A binder for the bacterial molybdopterin synthase sulfur carrier subunit faces a mixed chemical problem. The site exposes aromatic and aliphatic side chains on its strands and loops, with arginines, aspartates and free backbone groups close by. Covering the nonpolar surface also takes water away from these polar neighbours, which then need new partners.

The target sequence is: MSATIRIPTPLRTATGGASTVEVDGATVGEALAALEQAHPGVGERLLDDNGRLRRFVNVFVDDEDVRFAQGLETPVQPGSTVSIIPAVAGGC

The starting design, a minibinder of 69 residues, is: SSAEEIYDLIMRIKNLKINNALVEAEIAKLESQPPSPASKEQIADLKEERKFNKKQIRKLEKRLKAAMQ

Modelled complex:
Amino acid sequence: MSATIRIPTPLRTATGGASTVEVDGATVGEALAALEQAHPGVGERLLDDNGRLRRFVNVFVDDEDVRFAQGLETPVQPGSTVSIIPAVAGGC
Amino acid sequence: SSAEEIYDLIMRIKNLKINNALVEAEIAKLESQPPSPASKEQIADLKEERKFNKKQIRKLEKRLKAAMQ
Repeated sequence: MSATIRIPTPLRTATGGASTVEVDGATVGEALAALEQAHPGVGERLLDDNGRLRRFVNVFVDDEDVRFAQGLETPVQPGSTVSIIPAVAGGC
Repeated sequence: SSAEEIYDLIMRIKNLKINNALVEAEIAKLESQPPSPASKEQIADLKEERKFNKKQIRKLEKRLKAAMQ
């Protein structure tokens, strides 16, 4: 199965400027793990040391925030778009 | 708790607005430069990102209003 991850502006340097990345995965967690394998370093912007989404990072399957679904276990169907809103630091 | 939910919503709205400010700045930068096929595509992508962010801000502001009642 494959899904499209839309890469938001603050993460695009970590993906070499790509605005989308095609990944394999049946869940959000699997899709993000595949993204990290394809572009090492992106995961530290998104996940904490325990493998959970960092606070205030939002991930969506299509328009549905995974916080109101099954989190990282939320199913991702073929043709779905996973959207990411990273947490940005205040100040600099 | 209700207080934690309200705080969480406020912070997520702030984060979205900061993200969208970065998008707006990049659009302005590219629009101030001579157009090219690549920059037109980048601007189109950024405008879609801006639209998505604004939609999510509206959804969260609605939830915040409801949580405060």

Nothing here comes from a binding measurement: every structure and outcome is a prediction.

The binder meets the target with two helices. Helix 1 runs past target F56, R67, I85 and V88, while helix 2 reaches from target T9 across F60 to D63 and F68. Each round mutates the working design, the best one so far, and is compared with it.

Q: What happens when Y7W in helix 1 is combined with E49M in helix 2?

A: The pair ranks far worse and is dropped. Binder Y7 only grazes target R55 and F56, but binder E49 rests against target P8 and T9, hydrogen bonds to the backbone and side chain of T9, and forms a salt bridge with target R12. The variant cannot be placed reliably, so its contacts are unknown. Methionine cannot supply that polar network, a likely cause, though the larger tryptophan may contribute.

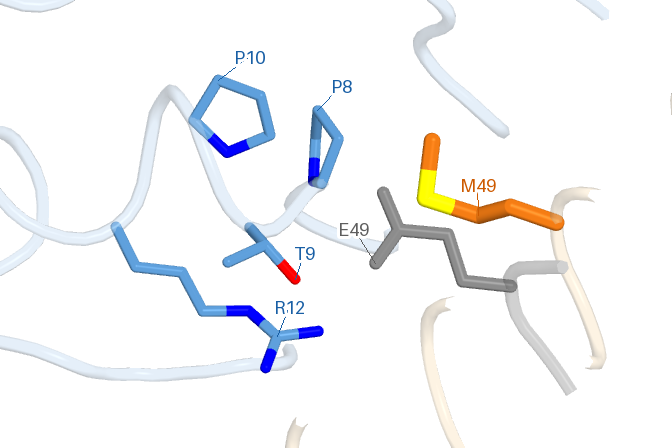
E49M is shown near target P8, T9 and R12, with the old side chain gray, the new one orange and target residues blue. These views use one predicted model apiece and draw its polar contacts as dashes; the text follows the consensus of the predictions, so the two can differ.

Q: How does F52Y, which adds a hydroxyl in helix 2, fare?

A: It is less likely to bind, by the model, and is set aside. Binder F52 lies against target F60, S83 and I85, whereas the tyrosine variant has no dependable binding geometry. The hydroxyl may be hard to accommodate on this largely nonpolar patch.

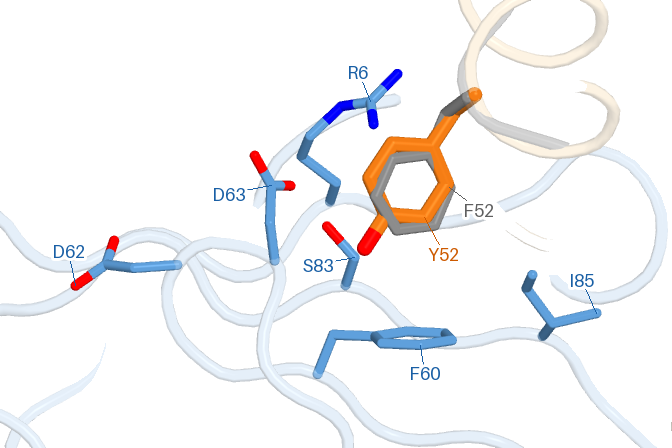
F52Y is shown with target F60, S83, I85 and their neighbours.

Q: What do D45E and R63K, both in helix 2, do together?

A: They are predicted to be tolerated but bring no gain, so the working design stays. Binder D45 hydrogen bonds to target S19, while the longer glutamate merely brushes target R12 and S19. At binder position 63, lysine leans on target F68 as arginine does. The hydrogen bond appears dispensable.

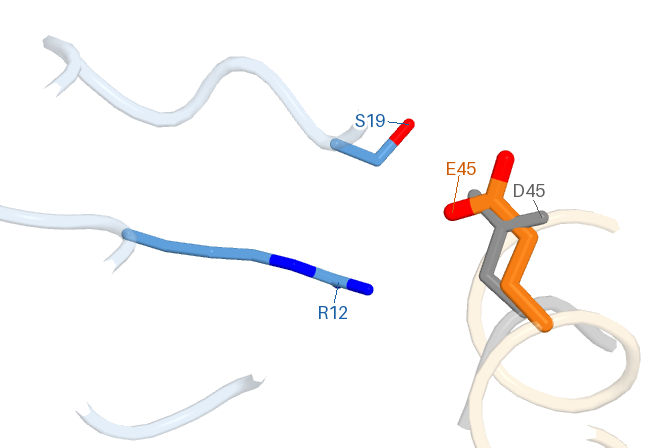
D45E is shown beside target R12 and S19.

Q: What is the effect of Y7W in helix 1 with Q56K in helix 2?

A: Predicted affinity decreases, and neither mutation is kept. Binder Q56 sits against target F60, and binder Y7 lightly touches target R55 and F56; the variant yields no trustworthy complex. A charge beside the F60 ring could be costly, but Y7W also appears in the first round and could account for part of both losses.

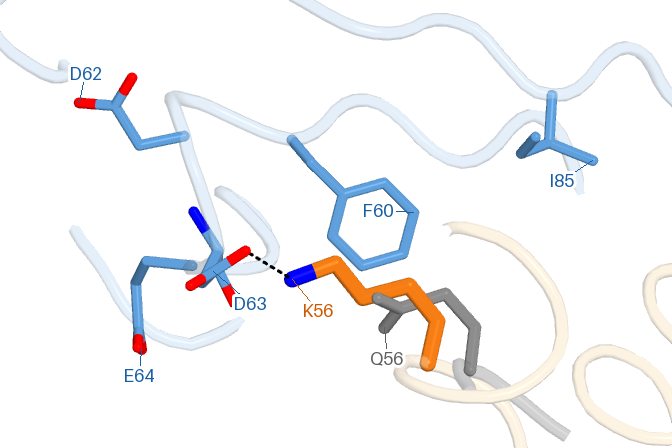
Q56K is shown among target F60, D62, D63, E64 and I85.

Q: Does lengthening an acid in helix 1, by D8E, matter?

A: The rank is about the same, so aspartate remains. Binder D8 forms a salt bridge with target R67, while glutamate pairs with target R55 instead and contacts target F56. Either arginine seems a serviceable partner for an acid here.

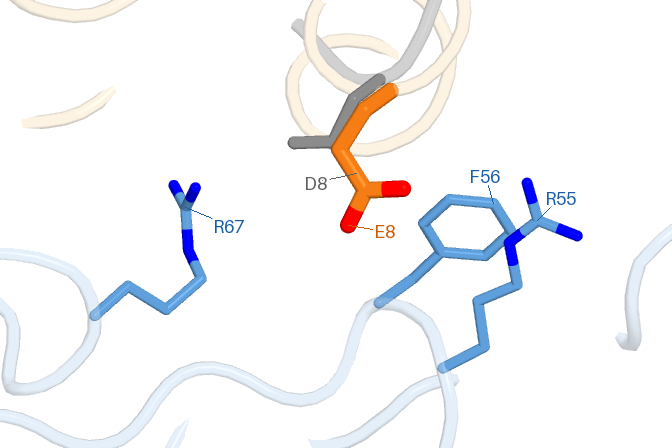
D8E is shown with target R55, F56 and R67.

Q: What follows from I18V in helix 1 together with N53Y in helix 2?

A: Predicted affinity is essentially unchanged, and the pair is not adopted. Valine keeps isoleucine's contact with target V88. Binder N53 hardly reaches target I85, whereas tyrosine settles against it. There is apparently room for a ring, though the added contact brings this pair no net benefit.

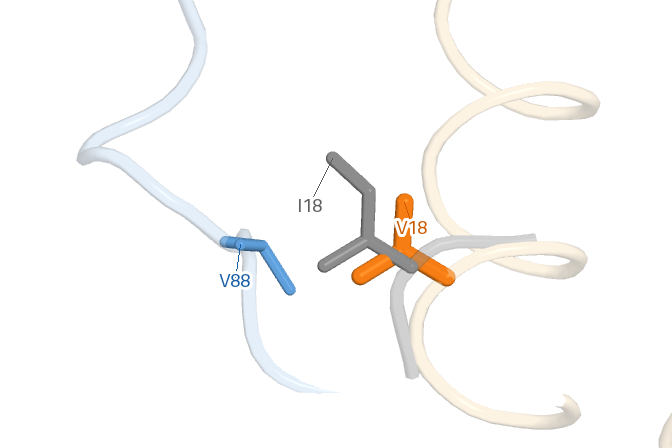
I18V is shown next to target V88.

Q: How does the design respond to E49D and K55N, which shorten side chains in helix 2?

A: The mutations are predicted to destabilize the complex and are discarded. Binder E49 bonds with target T9 and R12, and binder K55 forms a salt bridge with target D63; the variant's position is uncertain. Aspartate may be too short for the former interactions, and asparagine lacks the charge for the latter. This round cannot separate the two.

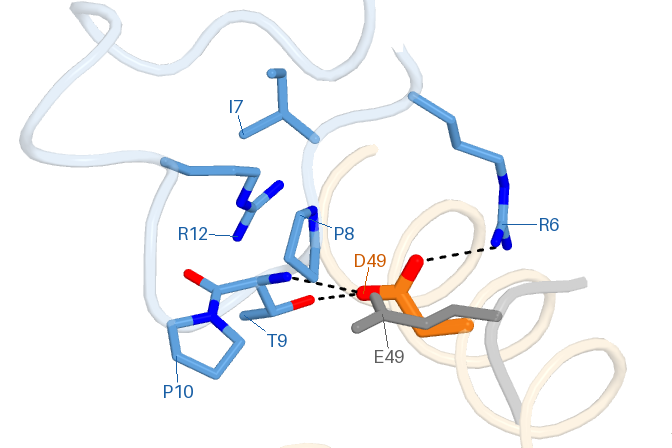
E49D is shown with target P8, T9, R12 and nearby residues.

Q: What about F52L with K62A, both in helix 2?

A: This variant ranks worse, leaving the working design as it is. Binder K62 has no persistent target contact, so suspicion falls on removing the binder's F52 ring from target F60, S83 and I85, although no reliable structure confirms this. Taken with F52Y, the result suggests that phenylalanine suits this arrangement in both shape and polarity.

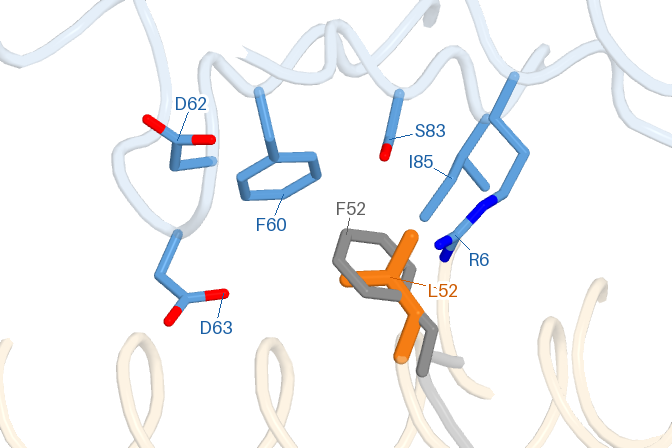
F52L is shown with target F60, S83, I85 and surrounding residues.

Q: What does N53R in helix 2 do on its own?

A: It is predicted to be severely damaging and is rejected. Asparagine only skims target I85, and with arginine the model finds no convincing placement. Since the bulky tyrosine is tolerated here, a positive charge beside nonpolar surface is a likelier explanation than size alone.

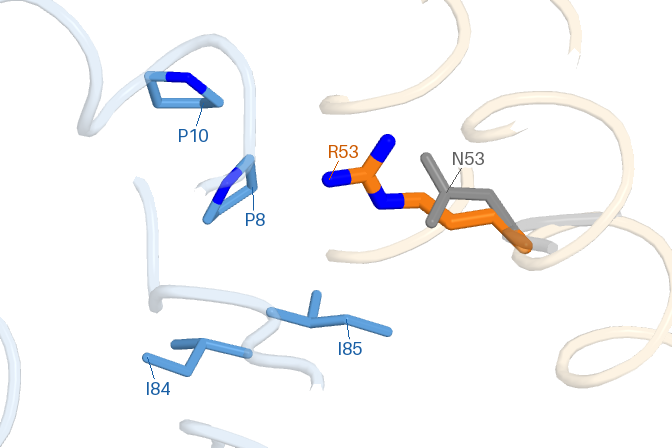
N53R is laid onto the earlier design's pose, near target P8, P10, I84 and I85.

Q: How does N15T in helix 1 compare?

A: It ranks better and enters the working design. Binder N15 hydrogen bonds to the backbone of target F56, P86 and V88, whereas threonine makes only glancing contacts in that area. Elsewhere, binder Y7 and D8 now lie against target F56, binder D8 switches its salt bridge from target R67 to R55, and binder R12 loses a hydrogen bond to the backbone of target V57. The local contacts do not explain the gain; perhaps threonine lets the helix sit more favorably.

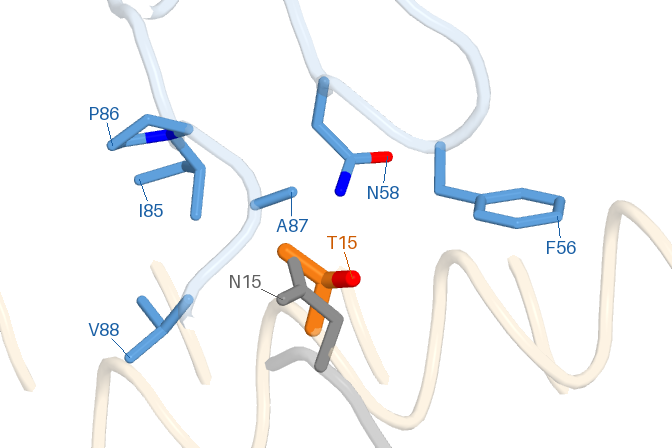
N15T is shown with target F56, N58 and I85 through V88.

Q: What if the reversal T15N in helix 1 is paired with L46N in helix 2?

A: By the model, binding is about as likely as before, so binder T15 and L46 stay. The restored asparagine hydrogen bonds to the backbone of target P86, V88 and A89. Binder N46 trades leucine's faint contact with target T9 for a hydrogen bond to target R12. Binder D8 returns to target R67, and binder Y7 loses its packing. L46N may offset a cost of the reversal, but it is not tested alone.

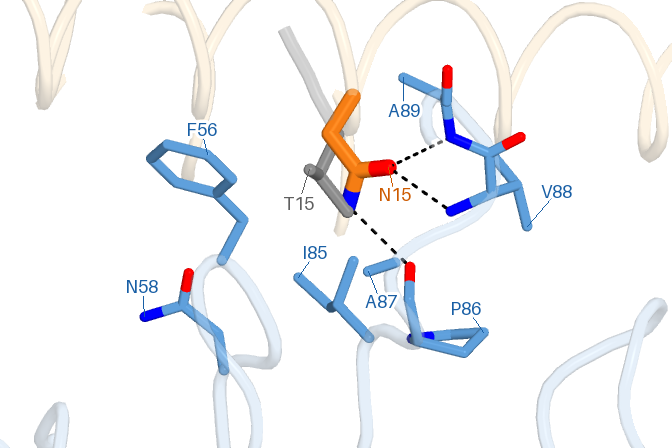
T15N is shown with target F56, N58 and I85 through A89.

Q: What comes of K55R and R63H in helix 2?

A: Predicted affinity increases, and both are carried forward. Binder R55 keeps the salt bridge to target D63, binder H63 keeps the contact with target F68, and binder Q56 gains a hydrogen bond to target D63. A fuller polar network around that aspartate may help, though neither mutation can be credited separately.

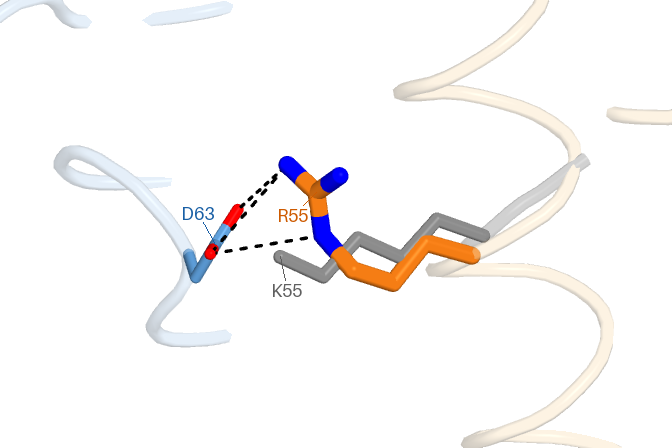
K55R is shown beside target D63.

Q: How does I18K, which puts a charge into helix 1, fare?

A: It is predicted to be advantageous and joins the working design. Both isoleucine and lysine rest on target V88, so the contacts leave the gain unexplained. Lysine's hydrocarbon stem may preserve the packing while its charged tip stays in water.

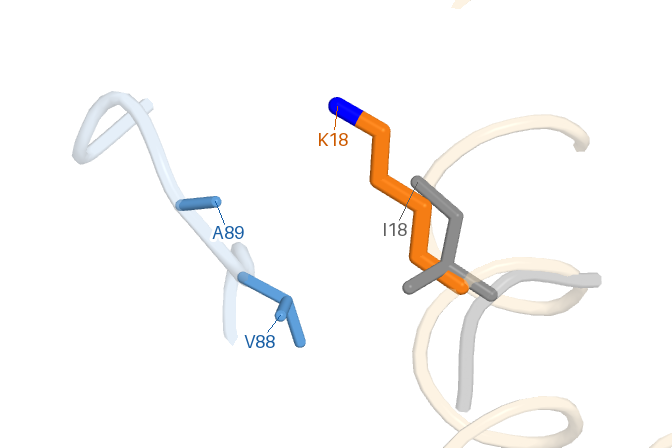
I18K is shown near target V88 and A89.

Q: What results from L16D in helix 1 with R55K in helix 2?

A: The pair is far less likely to bind, by the model, and is dropped. Binder L16 covers target N58 and I85, and binder R55 pairs with target D63; the variant has no well-defined placement. Lysine makes that same salt bridge in earlier designs, so the stronger suspect is L16D, which would press a carboxylate against nonpolar surface.

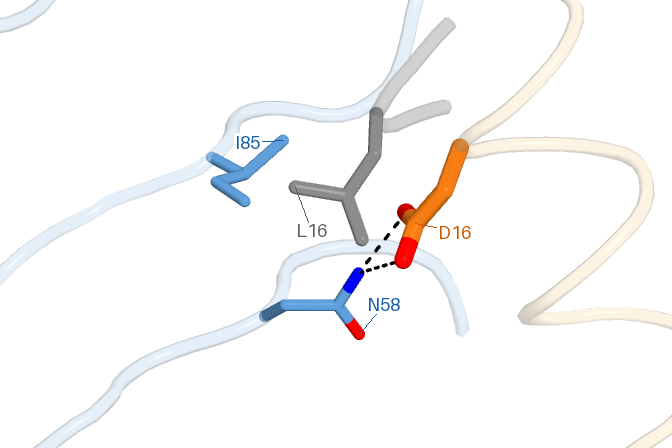
L16D is shown with target N58 and I85.

Q: What is the effect of L46H and Q56F, both in helix 2?

A: Together they are predicted to stabilize the complex, and both are kept. Where leucine scarcely meets target T9, binder H46 packs against it and makes a hydrogen bond. Binder F56 gives up glutamine's hydrogen bond to target D63 but spreads across target F60, S83 and I85, while binder F52 leaves target F60 and S83. Binder E48 also gains a salt bridge with target R6, and binder L9 reaches target F68. Better coverage of the nonpolar patch and a closer hold on target T9 are both plausible causes.

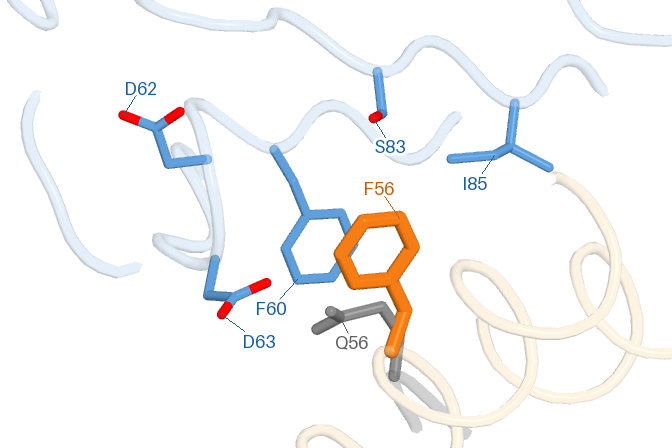
Q56F is shown with target F60, D62, D63, S83 and I85.

Q: What does D8I in helix 1 do?

A: Predicted affinity decreases sharply, so aspartate stays. Binder D8 forms a salt bridge with target R55 and touches target F56, while the isoleucine variant gives no credible complex. Given the earlier tolerance of glutamate, the negative charge is probably what matters.

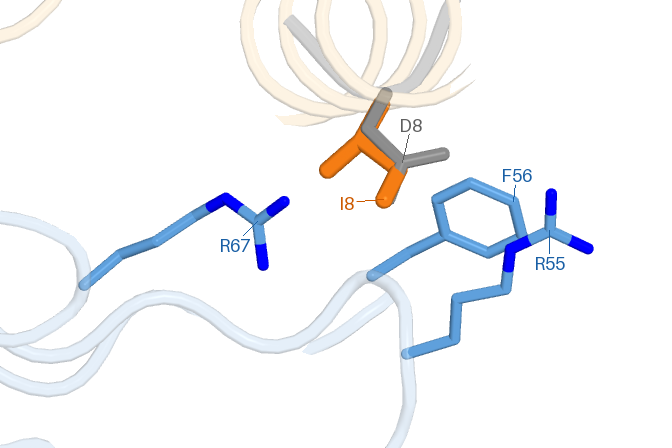
D8I is shown among target R55, F56 and R67.

The best design overall carries N15T, I18K, L46H, K55R, Q56F and R63H. It ranks far better than the start, and its interface is predicted with confidence.

Its sequence is: SSAEEIYDLIMRIKTLKKNNALVEAEIAKLESQPPSPASKEQIADHKEERKFNKRFIRKLEKHLKAAMQ

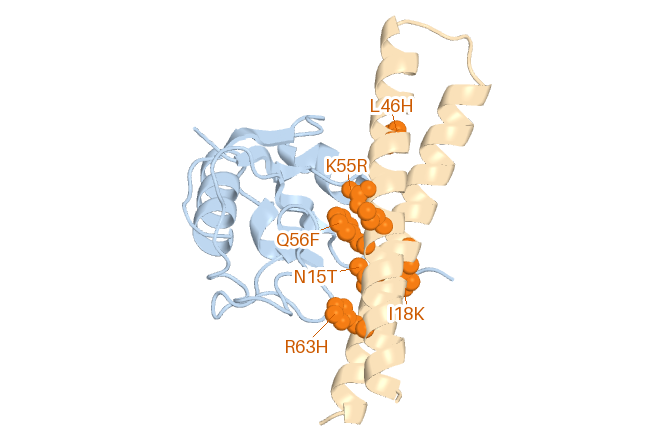
The whole final complex is shown with the target pale blue, the binder pale orange and the side chains that differ from the start as orange spheres.

Against this target, the predictions favor a nonpolar centre bordered by matched charges. In the centre, they favor binder L16 over target I85 and a phenylalanine at binder position 56 over target F60, S83 and I85, though the latter arrives together with a histidine at binder position 46 that bonds to target T9. Phenylalanine is also the preferred residue of those tried at binder position 52, which ends up against target R6. Around the centre, they favor an acid at binder position 8 for target R55 or R67, glutamate at binder position 49 for target T9 and R12, and a basic residue at binder position 55 for target D63. Along helix 1, threonine is preferred at position 15 and lysine at position 18.

The predictions argue most directly against making binder position 8 nonpolar, putting arginine at position 53 or adding a hydroxyl at position 52. Paired mutations also caution against a charge at binder position 16 or 56, tryptophan at position 7, and shortening or neutralizing binder E49. Extra hydrogen bonds are not favored for their own sake, since a design can give some up and still rank better.